# Mutating a nanobody against a DUF5659 protein

The target is a DUF5659 domain-containing protein from an unclassified Candidatus Omnitrophota bacterium, possibly just one domain of it. The site combines a helix near its C-terminus with a neighbouring strand and loops.

Target sequence: MNNSTYSTNDLWLSAFLKAKGLKIIRVEGNNRRAVFVFEDTSNRKELIEEFYNNGSVGVTLIKNAMADLKSAIFNME

Starting nanobody: QVQLQESGGGLVQPGGSLRLSCTASESLDDLIFVGWYRQISGKERELVARILIVTGRTDYSDSVKGRFTITRDNTKNTVYLQMNSLKRGDTAVYYCNAQLYEDNELKDIWGQGTQVTVSS

Backbone model:
């Protein structure tokens, strides 16, 4: 069964979403551009709004999420 | 704008050593990797060594493995290439290279290059 996905090419938004608990499915690479593909959730729109409106996230959580995404970019195909 | 400043090139005899430095104008933590490429006269640039900033993992070309060591000092925003047991075939212009992910794209940043000449 194919569940709904949400994709974005924004690294910091992706780090925020990952730190907030969204599950990343994969990172796709094409011509030096990454697309971060998440399993979508019912609160995804609210999380995106929070990101753009001075949202809050634990410092360690976003730091770890960013590190994970940068490693995935390094390894993307 | 991230800029890379290289130093440490020069003339050395076979079997000698040099240490190249590459200092970034911003924190290394903003970068995906930092590394060194070289261009031997008449050839395309080739990877020499690189370090993934997040984990510290290093990659080396086969031609330098065991002789060259890449390291970093995050407090100085600097990456070093220690080149030991230099051979005439290592003569090249060495370029510091970094990648960052900015504006939704991997971007390469290059230093101006430093000449390394291995000659008796």
């Amino acid at each position: 069964m194919n569940n709904s996905t949400y994709s974005t090419n924004d690294l910091w938004l992706s780090a925020f979403l990952k730190a907030k608990g969204l599950k990343i499915i994969r990172v796709e690479g094409n011509n030096r551009r990454a697309v971060f593909v998440f399993e979508d959730t019912s609160n995804r729109k609210e999380l995106i709004e929070e990101f753009y409106n001075n949202g809050s996230v634990g410092v360690t959580l976003i730091k770890n999420a960013m590190a994970d995404l940068k490693s995935a970019i390094f390894n993307m195909e | 704008q991230v800029q890379l400043q290289e130093s440490g090139g020069g003339l050395v005899q076979p079997g000698g050593s040099l240490r190249l430095s590459c200092t970034a104008s911003e924190s290394l933590d903003d970068l995906i990797f930092v590394g060194w490429y070289r261009q031997i006269s008449g050839k395309e640039r080739e990877l020499v060594a690189r370090i993934l900033i997040v984990t510290g993992r290093t990659d080396y070309s086969d031609s330098v493995k065991g002789r060259f060591t890449i390291t970093r000092d995050n407090t100085k925003n600097t990456v070093y290439l220690q080149m030991n047991s230099l051979k005439r075939g290592d003569t090249a212009v060495y370029y510091c290279n970094a990648q960052l992910y900015e504006d939704n794209e991997l971007k390469d940043i290059w230093g101006q290059g430093t000449q390394v000449t291995v000659s008796s």

Numbering runs sequentially along each chain, not by an antibody scheme. All structures and binding effects are computed rather than measured, and may be mistaken.

Initially, the binder's CDR1 and CDR2 loops cover target helix residues A67, K70 and F74, while CDR3 reaches N9, L11, R32 to A34, I73 and M76. Each variant is compared with the reference, the best design so far.

## CDR3 and the edge of CDR1

Does K107E make the nanobody a weaker binder?

Result: Not weaker, just about equivalent in the prediction. Neither lysine nor glutamate holds a steady target contact here, which may explain why reversing the charge is tolerated. The starting design remains the reference.

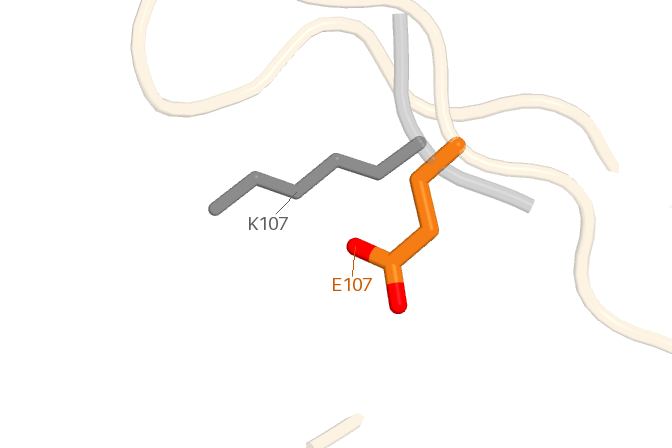
K107E, with the old side chain gray and the new orange; target residues, blue in other close-ups, are too distant to appear. Each close-up shows one of several predicted models, with close polar atoms joined by dashes; some don't hold up in repeat predictions, and the text doesn't count them.

What happens to binding when the binder carries D30N?

Result: Predicted binding deteriorates. Binder D30 only grazes target K70, and the variant cannot be placed reliably. Neutral asparagine might lose a longer-range attraction to the lysine, but so slight a contact explains little.

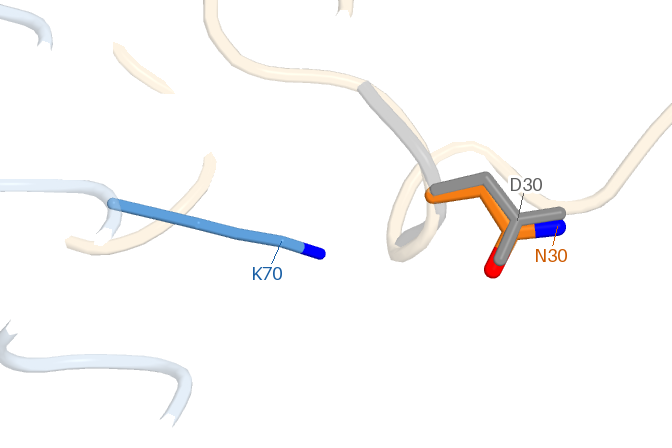
D30N overlaid on the reference pose, near target K70.

Would L106F be a gain or a loss?

Result: Neither, as modelled. Binder L106 lies against target R32, I73 and M76. Phenylalanine keeps these contacts and the backbone hydrogen bond to R32, adding N31, R33 and A34. Losses elsewhere, including binder Y101 against target I73, may offset the broader coverage. Leucine stays.

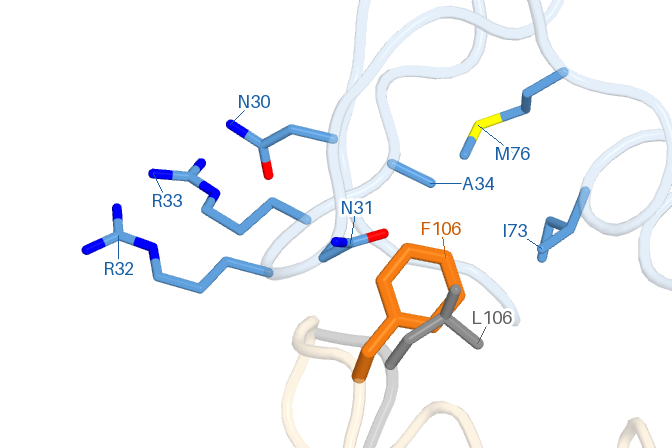
L106F among target N30 to A34, I73 and M76.

Does Y101I weaken or strengthen the association?

Result: It is predicted to weaken it. Binder Y101 nestles against target L11, A34 and I73 and hydrogen-bonds to the A34 backbone. Isoleucine gives no dependable pose. It is hydrophobic too, but probably misses the ring's reach and the hydroxyl's bond.

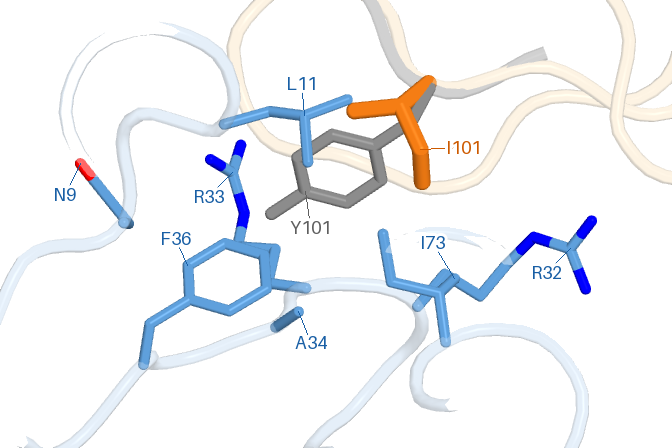
Y101I overlaid on the reference pose, near target L11, A34 and I73.

Is Y101N expected to increase affinity?

Result: No; a decrease is expected, and the pose is uncertain. Asparagine can hydrogen-bond, but seems too short and polar to replace a ring against target L11 and I73.

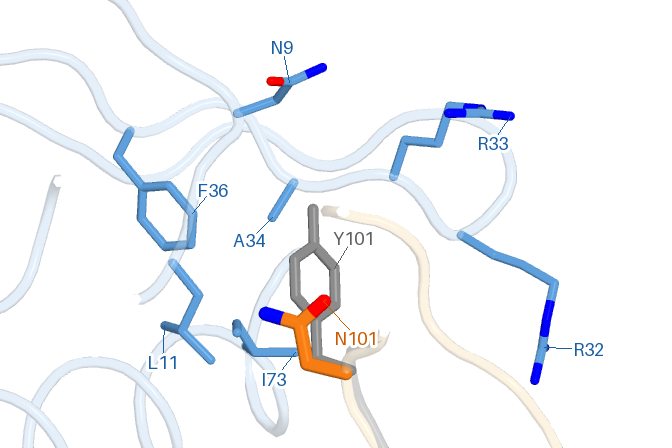
Y101N overlaid on the reference pose, near target L11, A34 and I73.

Does D108N improve complementarity at the interface?

Result: No, modelled binding worsens. Binder D108 forms a salt bridge with target R32. Asparagine has a similar size but no charge, so losing that pairing is the likely cause, though the variant's contacts are unresolved.

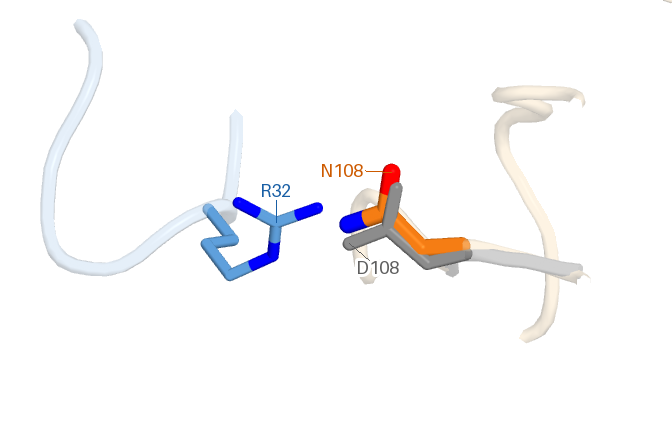
D108N overlaid on the reference pose, beside target R32.

## CDR3 and the helix-facing loops

Does L52V+Y101V+N104G make a weaker binder?

Result: Yes, a weaker one is predicted, with no trustworthy pose. All three side chains shrink: binder L52 at target F74, Y101 at target L11, A34 and I73, and N104, which hydrogen-bonds to target N9. The earlier tyrosine replacements make Y101V a suspect, but the effects cannot be separated.

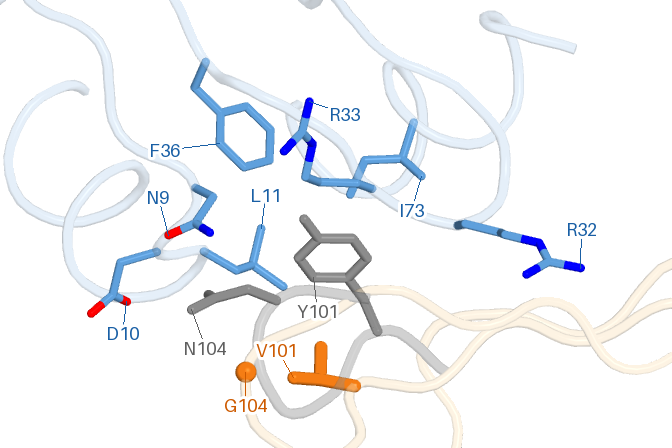
Y101V and N104G near target N9, L11, R33 and I73.

What happens to binding with D30E+Q99L+N104P?

Result: Predicted binding improves, and this variant becomes the reference. Binder Q99 hardly reaches target R32, whereas leucine rests against N31 and R32. Binder E30 has no steady contact, and P104 gives up hydrogen bonds to target N9 and R33.

The pose shifts: binder R50 gains a hydrogen bond to the target F74 backbone, while Y101 trades its bond to target A34 for bonds to D10 and the L11 backbone. Leucine's added packing may help, but no single mutation can take the credit.

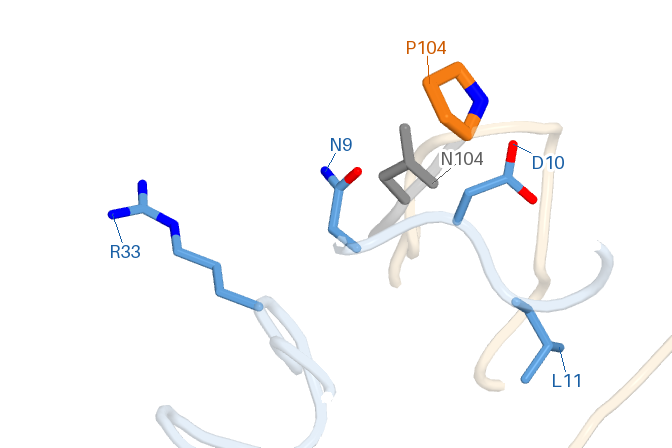
N104P beside target N9, D10, L11 and R33.

Would D108R be a gain or a loss on this reference?

Result: A large predicted loss. Binder D108 still leans on target R32 and pairs with its charge. The variant has no reliable pose; arginine plausibly turns that attraction into repulsion.

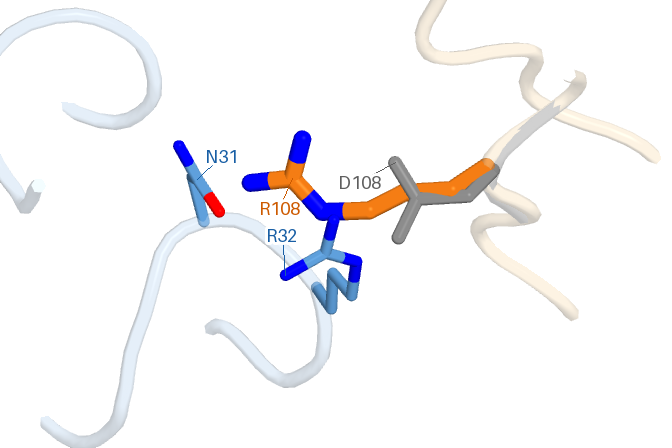
D108R overlaid on the reference pose, near target N31 and R32.

Does V54I+L106N+D108E weaken or strengthen the association?

Result: It weakens it greatly in the prediction, leaving the pose undetermined. Isoleucine adds bulk at target A67, asparagine puts a polar group where leucine meets target R32 and I73, and glutamate lengthens the acid paired with R32. Any of these could contribute.

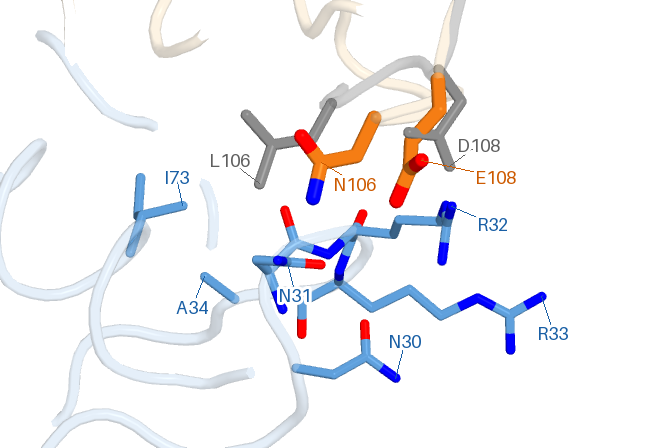
L106N and D108E overlaid on the reference pose, near target R32 and I73.

Is L52V+Y101F+L106F expected to increase affinity?

Result: No; a large decrease is expected, without a credible pose. Valine shortens the side chain covering target K70, S71 and F74, and Y101F removes the hydroxyl available to bond with target D10 and L11. L106F alone is neutral in the starting design, which points tentatively to the other two.

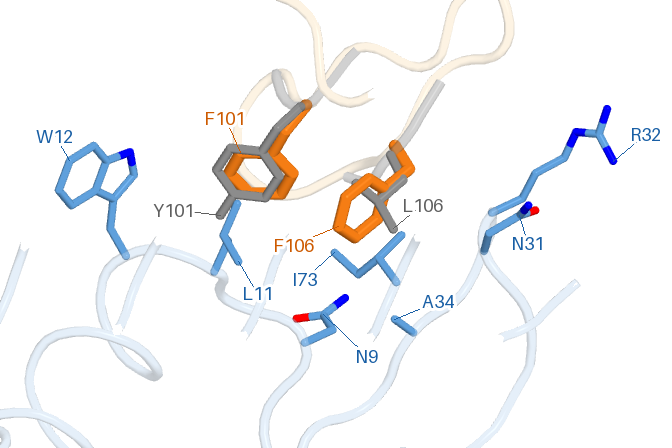
L106F and Y101F overlaid on the reference pose, near target L11, W12, R32 and I73.

Does Y101D improve complementarity?

Result: No, computed binding worsens sharply. In this reference, binder Y101 sits against target L11 and W12. The variant's placement is unclear, but a short, charged aspartate probably suits those hydrophobic neighbours poorly and may repel target D10.

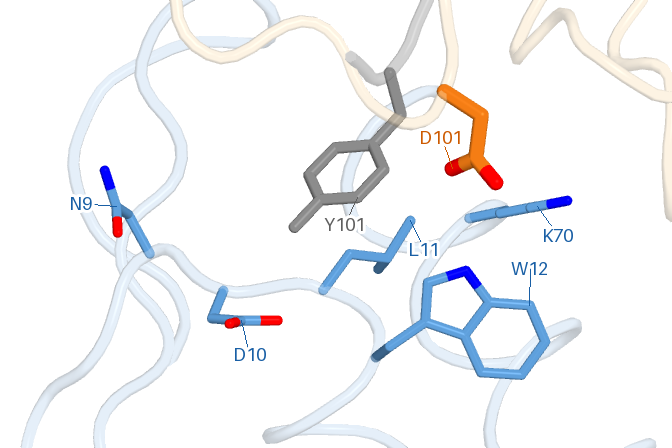
Y101D overlaid on the reference pose, near target D10, L11 and W12.

Does the reversion P104N make a weaker binder?

Result: Not weaker; it is predicted to be stronger, and becomes the reference. Asparagine settles against target N9, which proline only brushes. The pose shifts again: binder F33 and L99 leave target N31 for E77, and binder Y101 bonds to the target N9 backbone. The earlier gain therefore seems to come from D30E, Q99L or both, and these are carried forward.

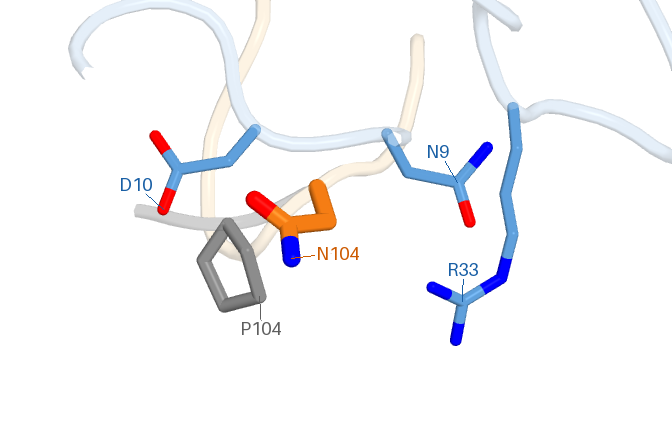
P104N beside target N9, D10 and R33.

## CDR2 and the target helix

What happens to binding with I51Y+L52F+V54E?

Result: Predicted binding deteriorates severely. Binder E54 gains a salt bridge with target K70, but F52 loses leucine's contact with target S71, and Y51 finds no steady partner. Binder R50 and R57 also lose their hydrogen bonds to the target F74 backbone and N75, respectively. The new charge pair apparently cannot compensate, though no mutation is isolated here.

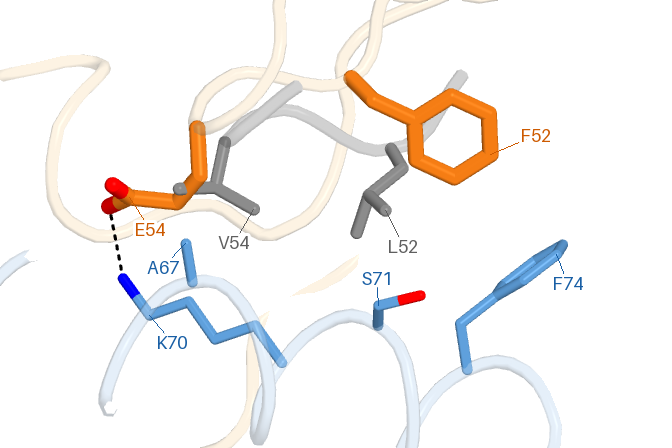
V54E and L52F against target A67, K70, S71 and F74.

Would L52V alone be a gain or a loss?

Result: A large loss, as modelled. Leucine spans target S71 and F74, whereas the shorter valine reaches only F74. The same hydrogen bonds from binder R50 and R57 disappear, suggesting that leucine's shape helps seat CDR2 on the helix.

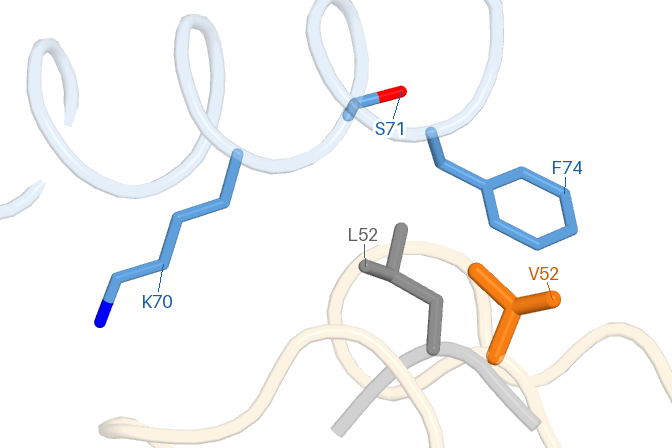
L52V against target K70, S71 and F74.

Does V54W weaken or strengthen the association?

Result: It is predicted to weaken it greatly. Valine touches target A67, while tryptophan spreads across M66, A67 and K70. However, binder F33 and L99 lose target E77, and binder Y101 no longer rests on target N9. The bulky ring may gain local contact at the expense of the wider fit.

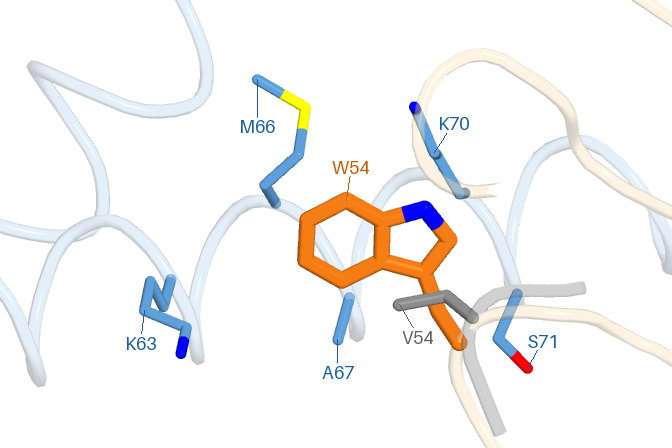
V54W near target M66, A67 and K70.

## CDR3 and the target's charged loop residues

Is D108R expected to increase affinity now that binder N104 is restored?

Result: Yes, an increase is expected, and the mutation is kept. Aspartate's salt bridge with target R32 gives way to one between arginine and target E77. Binder N104 adds a backbone hydrogen bond to target N9 and contact with D10, although binder E105 loses its salt bridge with target R33.

The same mutation is a large predicted loss alongside P104. The intervening shift in pose probably brings E77 within the arginine's reach.

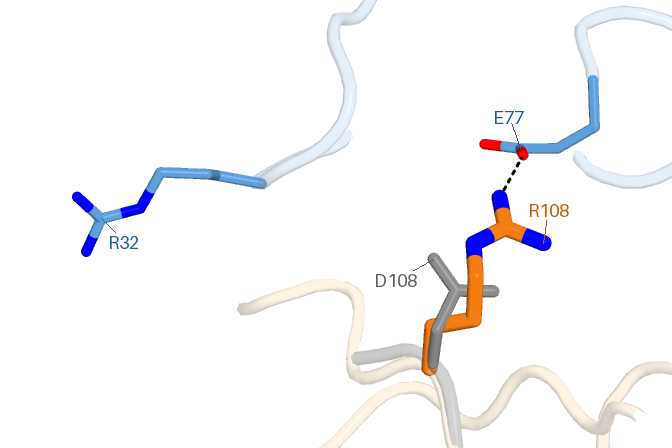
D108R with target R32 and E77.

## The whole interface

The best design overall is D30E+Q99L+D108R. Its predicted binding is far better than the starting design's, with moderate confidence in the modelled interface.

Final sequence: QVQLQESGGGLVQPGGSLRLSCTASESLDELIFVGWYRQISGKERELVARILIVTGRTDYSDSVKGRFTITRDNTKNTVYLQMNSLKRGDTAVYYCNALLYEDNELKRIWGQGTQVTVSS

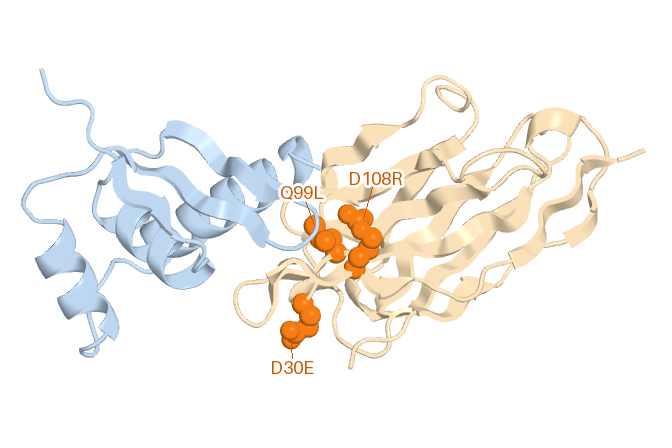
The final complex, with the target pale blue, the binder pale orange and the mutated side chains as orange spheres.

Along the helix, the predictions favor surrounding target F74 with binder F33, R50, L52, R57 and D59. They favor leucine at 52, spanning target S71 and F74, and a compact valine at 54 against target A67.

In CDR3, they favor tyrosine at 101 for its ring and hydrogen bonds, and asparagine over proline at 104 beside target N9. Leucine at 99 lies against target E77, and leucine at 106 covers target R32, with phenylalanine tolerated there in the starting design. Position 108 appears to need a charge matched to the pose: aspartate for target R32, or arginine once target E77 is accessible.

The predictions argue against smaller residues at binder position 101, valine at 52 and tryptophan at 54, and against adding a local contact at the cost of those that seat the rest of the binder.